How does a binder grip a surface that mixes acidic side chains, which are costly to pull out of water, with hydrophobic patches that favor burial? That is the problem at this site on the ribosomal processing cysteine protease Prp from an Acholeplasmataceae bacterium, and the binder facing it is a nanobody. All structures and outcomes here are computed, not measured.

Target sequence: MIRVTVKTYNQFIEEITVSGHANYAEAGYDIVCSAVSTAMYLSLGLIEKVCSKYDFQSNEDEAVMQLKIFETNDLTEMVLDNLVNSLEGISADYADYLQVKIVNRR

Starting nanobody: QVQLVESGGGLVQPGGSLRLSCAASGFTLSFFNMGWFRQDPGKEREFVAALQVIGDSTAYADSVKGRFTISRDNAKNTLYLQMNNPKPEDTAVYYCARILYANGNGPNYYVKYWGQGTQVTVSS

Backbone model:
């Protein structure tokens, strides 16, 4: 199962962590893993253009991707909201393979 | 700072019409999913309508489908709820909201910001 944790602070998304494997199919044929990875990297490409301060880390061996946002704006929030909505859409169709959880630090 | 200010509430007769407005400030309304909710005293707020950024797609509670229409005017940064053929059951405080729409188990919504509300009373 892929687990997505969305951490918020004062209603702003400050971190998205994606961990684990869907185990829907073998590597190279797993459409759930591919959909999640594509959503993350597409969103990262936009974040690189609109966000002034962020960090992205990935580790394929540990199956972890982590996006941290240190400064936000309207475009950054639009991209992150769209990412979370898309991941929730995948989770609705593949509930046994993907879970999204929103956690507010305050 | 994000603010949502509803207006246009009041008394309406069954079979009439009323349009609610929600003026947004502190953000660009068209960048975010928006919704309308309503609340009777002593009850939980219930979903009425949503407008998604992607494709301008809309969703409605079954109780209002075909009667209410959600829309926006991007130039005015304003969200609308057109209430046609209202019924006494539609009497409530109506809230504008900026939402993060969750598709997983029906109309589950994470509300980031609430408006202050506007009263709609449908005479019986």
């Amino acid at each position: 199962m892929i687990r997505v944790t969305v951490k918020t602070y004062n209603q702003f998304i400050e971190e998205i962590t994606v961990s684990g494997h869907a185990n829907y199919a073998e590597a190279g044929y797993d459409i759930v893993c591919s959909a999640v990875s594509t959503a993350m990297y597409l969103s990262l490409g936009l974040i690189e253009k609109v966000c002034s301060k962020y960090d992205f880390q990935s580790n394929e061996d540990e199956a972890v991707m982590q996006l941290k946002i240190f400064e936000t704006n309207d475009l950054t929030e639009m991209v992150l909201d769209n990412l979370v909505n898309s991941l929730e859409g995948i989770s609705a169709d593949y509930a046994d393979y993907l879970q999204v959880k929103i956690v507010n630090r305050r | 700072q994000v603010q949502l200010v509803e207006s246009g509430g009041g008394l309406v007769q069954p079979g009439g019409s009323l349009r609610l407005s929600c003026a947004a400030s502190g953000f660009t309304l068209s960048f975010f999913n928006m919704g309308w909710f309503r609340q009777d005293p002593g009850k939980e707020r219930e979903f009425v309508a949503a407008l998604q950024v992607i494709g301008d797609s809309t969703a409605y509670a079954d109780s209002v489908k075909g009667r209410f229409t959600i829309s926006r005017d991007n130039a005015k940064n304003t969200l609308y709820l057109q209430m046609n053929n209202p019924k006494p059951e539609d009497t409530a405080v109506y809230y504008c909201a900026r939402i993060l729409y969750a598709n997983g188990n029906g109309p589950n919504y994470y509300v980031k910001y609430w408006g202050q509300g506007t009263q709609v009373t449908v005479s019986s």

Residues are numbered sequentially along each chain, without an antibody scheme. Each candidate is built on the best design so far, the incumbent, and compared with it.

## Candidate 1: L100Y/Y110S

What happens when CDR3 gains one tyrosine and gives up another?

Prediction: L100Y/Y110S ranks lower. In the starting binder, Leu100 rests against the target's Asp81 and Val84, and Tyr110 against its Ile102. The candidate cannot be placed reliably, and this pairing alone cannot separate the two effects.

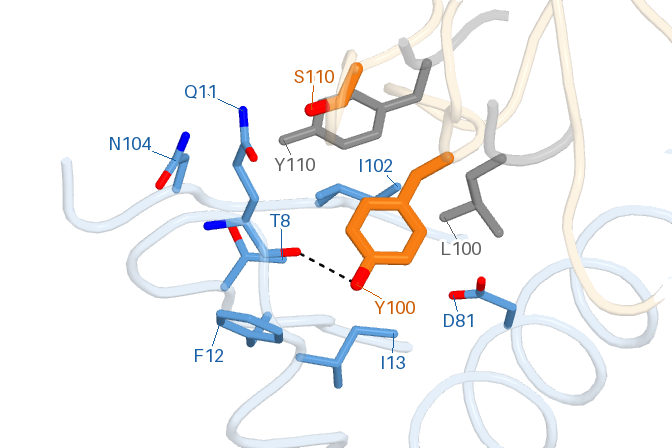
L100Y/Y110S, with old side chains in gray, new ones in orange, and target residues including Asp81 and Ile102 in blue. Only one of the repeated predictions is pictured each time, with dashes for its possible hydrogen bonds; a bond that most other predictions lack is treated as absent in the text.

## Candidate 2: L100Y

How does L100Y fare alone?

Prediction: It is expected to weaken binding. No dependable pose replaces the leucine's contacts with target Asp81 and Val84. A rigid, larger ring may simply not fit there.

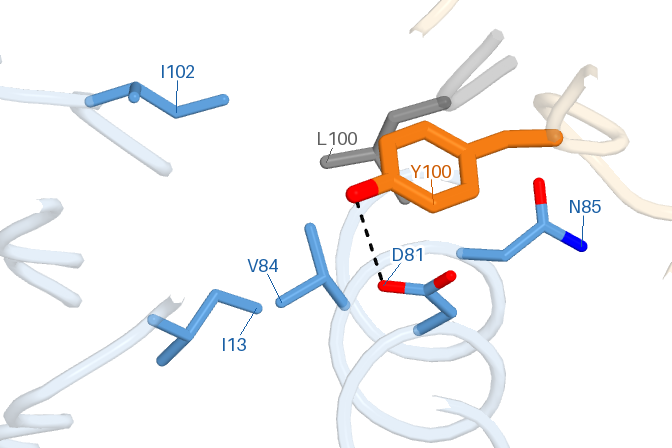
L100Y near target Ile13, Asp81, Val84, Asn85 and Ile102.

## Candidate 3: F27Y

What does adding a hydroxyl to CDR1's Phe27 do?

Prediction: F27Y ranks lower. The phenylalanine only grazes target Asp74, and the variant's placement is uncertain, so the contacts leave this unexplained.

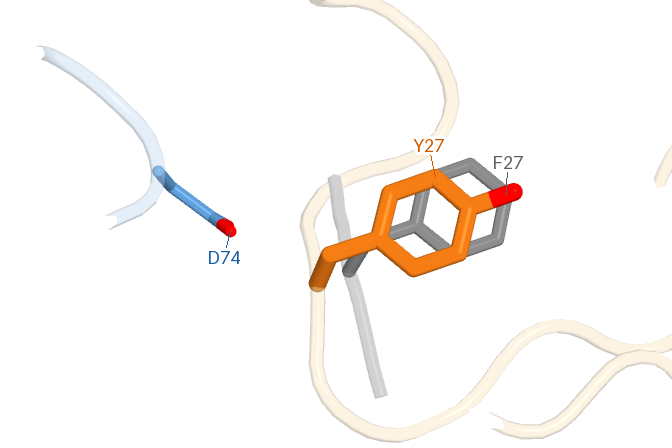
F27Y beside target Asp74.

## Candidate 4: Y110N

Can a small amide stand in for CDR3's Tyr110?

Prediction: Y110N is computed to be damaging. Tyrosine lies against target Ile102, and asparagine probably offers too little surface to cover that hydrophobic side chain, though there is no reliable pose to confirm it.

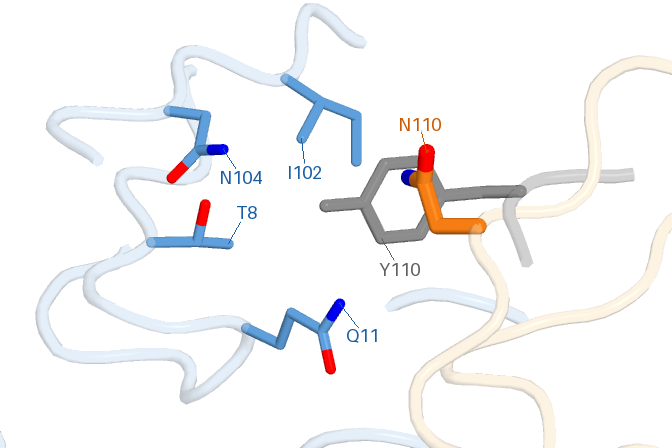
Y110N with target Thr8, Gln11, Ile102 and Asn104.

## Candidate 5: F31V

What if CDR1's Phe31 becomes valine?

Prediction: F31V ranks below the incumbent. The ring spans Asp74, Leu75 and Met78 on a target helix. Valine is also hydrophobic but presumably cannot cover that stretch, and the variant has no clear binding position.

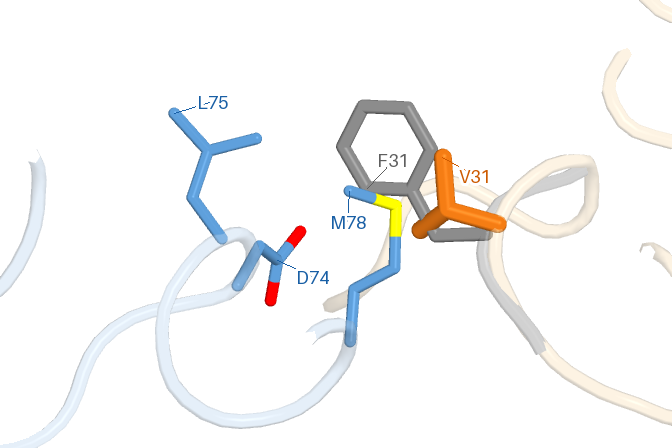
F31V laid onto the earlier design's pose, with target Asp74, Leu75 and Met78.

## Candidate 6: T28K

How does lysine do in place of CDR1's Thr28?

Prediction: Modelled binding weakens with T28K. Thr28 hydrogen-bonds through its backbone to target Asp74. A positive charge near an acid looks attractive, but threonine may help shape the loop for that bond. The lysine variant's geometry is too uncertain to tell.

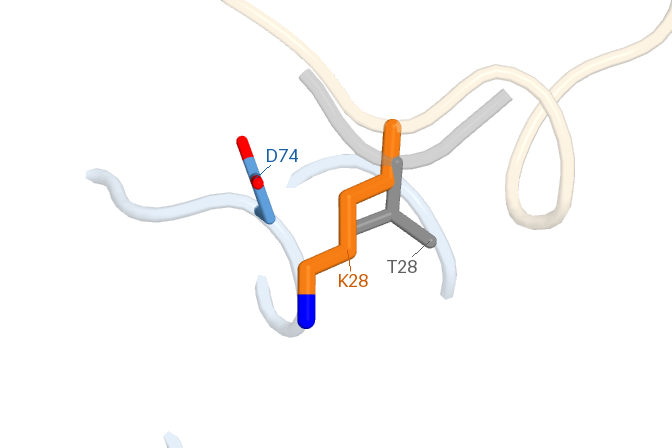
T28K beside target Asp74.

## Candidate 7: N33Q/Y113W

What comes of a longer amide in CDR1 and a larger ring in CDR3?

Prediction: N33Q/Y113W ranks higher and replaces the starting design as incumbent. Binder residue 33 only brushes target Asn85, before and after. Tyr113 contacts target Gln11, whereas Trp113 spreads across Asn10, Gln11 and Phe12. The binder's Lys112 also gains a salt bridge to target Glu77. The broader ring is a plausible cause, but neither substitution is tested alone.

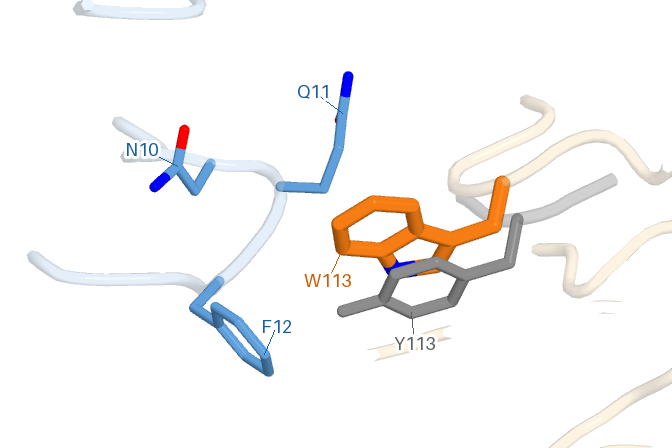
Y113W with target Asn10, Gln11 and Phe12.

## Candidate 8: K112L

What if CDR3's Lys112 trades its charge for a hydrophobic side chain?

Prediction: K112L is expected to strengthen binding and is carried forward. Lysine's salt bridges to target Glu77 and Asp81 give way to leucine packing against Thr8 and Gln11, and the nanobody shifts. Its Leu100 leaves target Asp81 and gains Ile13 and Ile102, while its Tyr101 exchanges a backbone hydrogen bond to target Asn85 for contact with Glu88.

Exposed salt bridges often contribute little, because water already stabilizes their charges. The new hydrophobic packing may more than repay their loss.

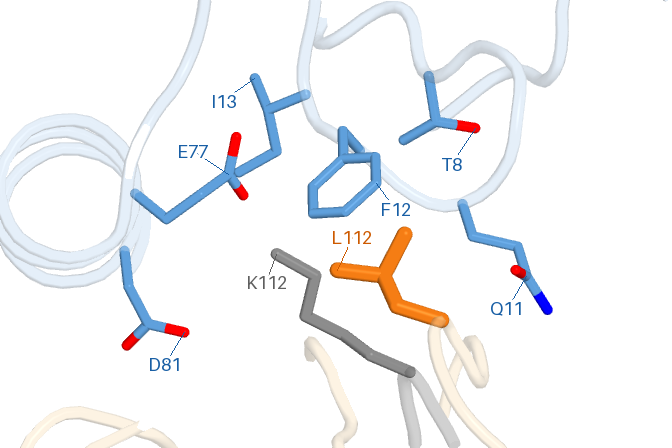
K112L among target residues including Thr8, Gln11, Glu77 and Asp81.

## Candidate 9: Y101R

Does arginine suit position 101 of CDR3?

Prediction: Y101R ranks higher and joins the incumbent. Tyrosine leans on target Glu88, while arginine only skims Val84 and Glu88, and binder Asn103 picks up contact with target Gln99. Attraction to the acidic helix might help, but no salt bridge from Arg101 appears, so the cause remains unclear.

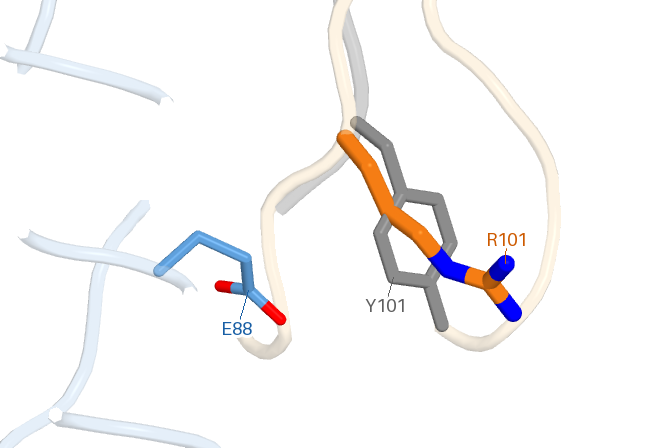
Y101R beside target Glu88.

## Candidate 10: N105L

What happens when CDR3's Asn105 becomes the similarly sized, nonpolar leucine?

Prediction: N105L ranks far lower. Asparagine fits against target Lys101 and Ile102 and hydrogen-bonds to the Ile102 backbone. Leucine's side chain cannot make that bond and keeps no stable contact. Binder Ala102 also loses target Val100, and binder Asn103 loses both Gln99 and its hydrogen bond to Ser91. The amide appears to anchor this whole stretch of loop.

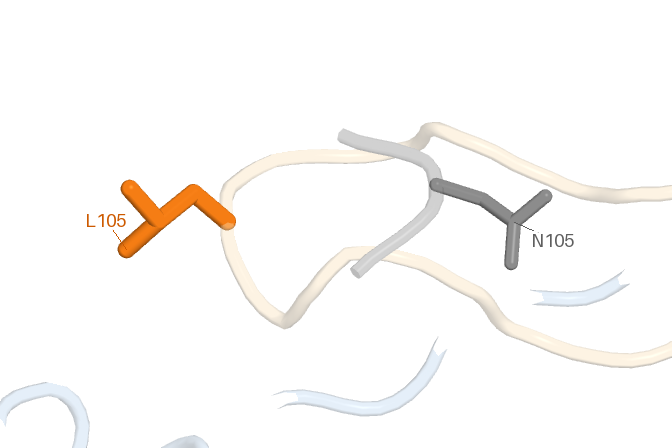
N105L, with the old binder laid onto the new pose and no target residue close enough to draw.

## Candidate 11: F31M

Can methionine take the place of the binder's Phe31?

Prediction: F31M is computed to be severely damaging. No trustworthy pose emerges once the ring over target Asp74, Leu75 and Met78 is gone. Together with the valine result, this suggests that the patch needs a broad, flat shape as well as hydrophobicity.

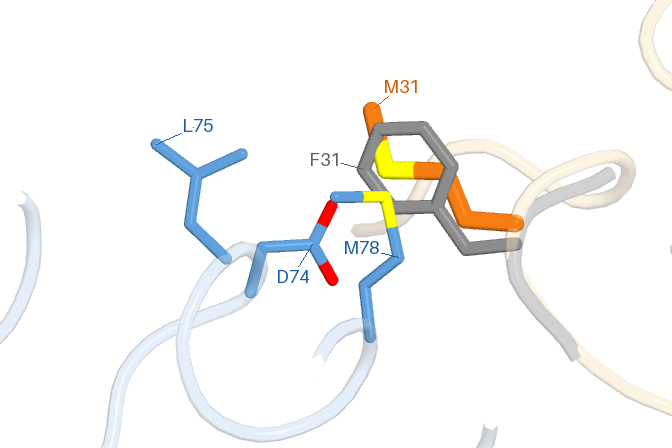
F31M with target Asp74, Leu75 and Met78.

## Candidate 12: F32S

What about serine at the neighboring CDR1 position, Phe32?

Prediction: F32S greatly weakens modelled binding. Phenylalanine covers target Glu77, Met78 and Asp81, a reminder that even acidic residues offer carbon atoms to pack against. Serine probably leaves that surface bare, although the variant's placement is unresolved.

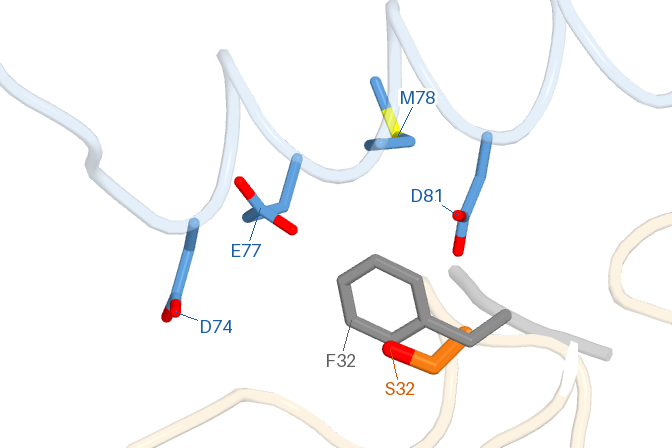
F32S with target Asp74, Glu77, Met78 and Asp81.

## Candidate 13: F27H

How does histidine compare with phenylalanine at binder position 27?

Prediction: F27H is expected to be advantageous and becomes part of the incumbent. Where phenylalanine hardly reaches target Asp74, histidine hydrogen-bonds to it and packs against both it and Phe12.

Nearby contacts adjust. Binder Val2 gains a backbone hydrogen bond to target Gln11, binder Tyr110 meets Thr8, binder Phe32 trades Met78 for Asp74, and binder Thr28 loses a hydrogen bond to Asp74, though its backbone still bonds there. Tyrosine can also donate a hydrogen bond yet ranks lower in the starting design, so histidine's compact geometry, or the intervening substitutions, may matter.

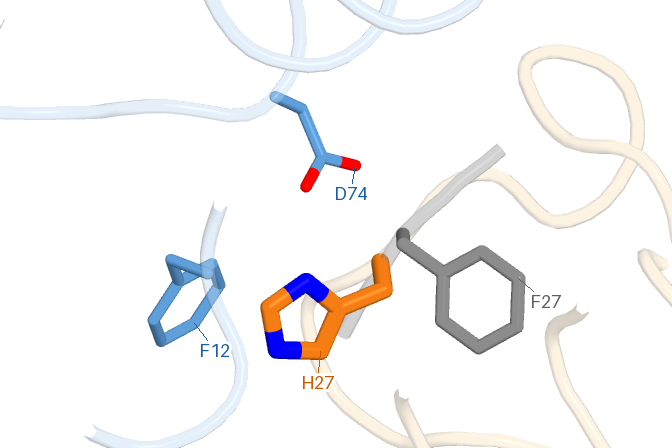
F27H with target Phe12 and Asp74.

## Candidate 14: R101H

What does histidine do in place of the binder's Arg101?

Prediction: R101H ranks about level, and the incumbent keeps arginine. Histidine turns a glancing contact with target Glu88 into a hydrogen bond, which may only compensate for bonds otherwise made to water.

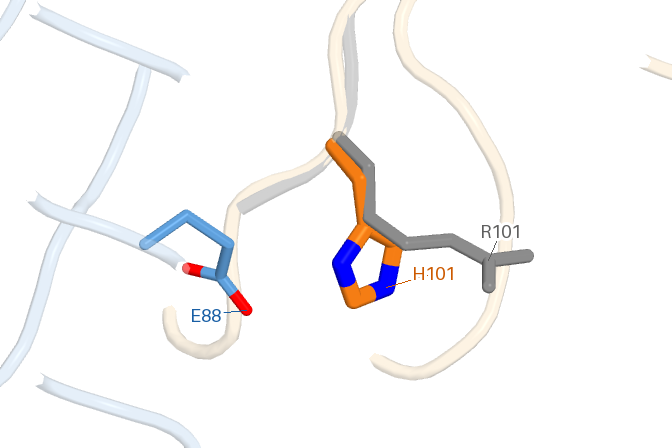
R101H beside target Glu88.

## Candidate 15: L100I

Does it matter where the side chain at binder position 100 branches?

Prediction: L100I ranks lower. Both isomers touch target Ile13 and Ile102, so the contacts do not explain the difference. Branching closer to the backbone may subtly worsen the fit.

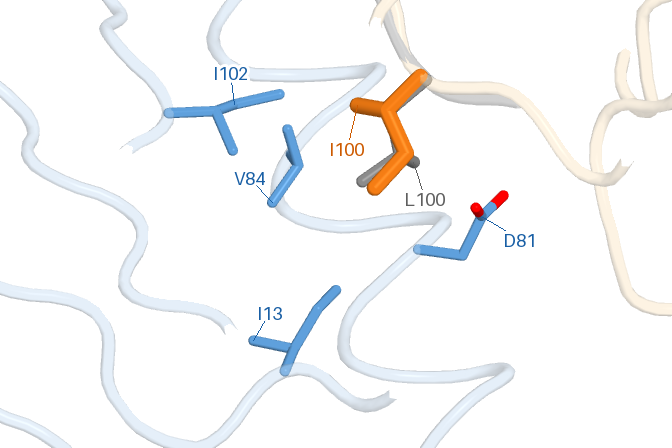
L100I with target Ile13, Asp81, Val84 and Ile102.

## Candidate 16: G104L

What if CDR3's Gly104 acquires a leucine side chain?

Prediction: G104L is expected to weaken binding. Glycine makes a backbone-to-backbone hydrogen bond with target Val100, whereas leucine holds no lasting contact. Binder Ala102 also loses target Val100 and Ile102, and binder Asn105 loses target Lys101. Glycine's small size and flexibility probably let the loop lie against the strand.

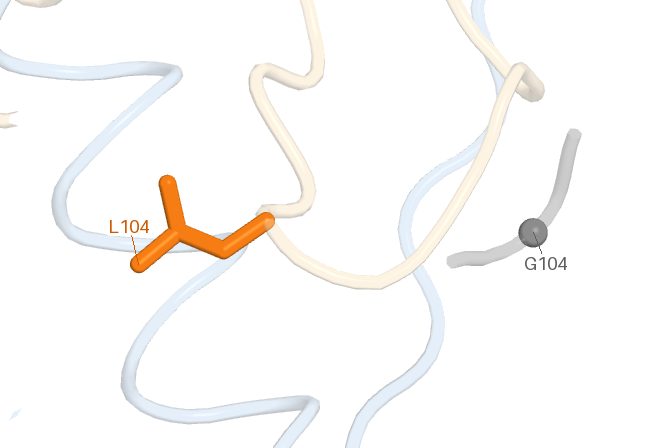
G104L, with the old binder laid onto the new pose and no target residue near enough to show.

## The resulting design

The best design is candidate 13, carrying F27H/N33Q/Y101R/K112L/Y113W. It ranks far higher than the start, and its interface is predicted with confidence.

Final sequence: QVQLVESGGGLVQPGGSLRLSCAASGHTLSFFQMGWFRQDPGKEREFVAALQVIGDSTAYADSVKGRFTISRDNAKNTLYLQMNNPKPEDTAVYYCARILRANGNGPNYYVLWWGQGTQVTVSS

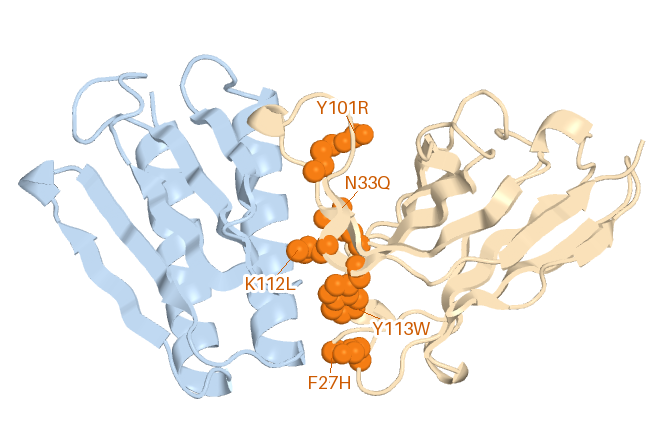
The final complex, with the target in pale blue, the binder in pale orange, and side chains that differ from the start as orange spheres.

## What this target wants

Along the target's helix, the predictions favor phenylalanines at binder positions 31 and 32, with His27 and the Thr28 backbone bonding to target Asp74. Binder Arg98, never varied, pairs with target Glu77 and Asp81.

Around the target's strands, they favor leucines at binder positions 100 and 112, tyrosine at 110, and possibly tryptophan at 113, tested only alongside N33Q. The binder's Gly104 and Asn105 supply hydrogen bonds to the target backbone. Binder position 101 is more forgiving, accepting arginine or histidine.

The predictions argue against shrinking the binder's rings at 31, 32 or 110, reshaping Leu100, or placing tyrosine at 27 or lysine at 28. Added hydrophobicity is favored where it finds a surface to pack against, as at 112, and disfavored at 104 and 105, where it displaces hydrogen bonds to the target's backbone.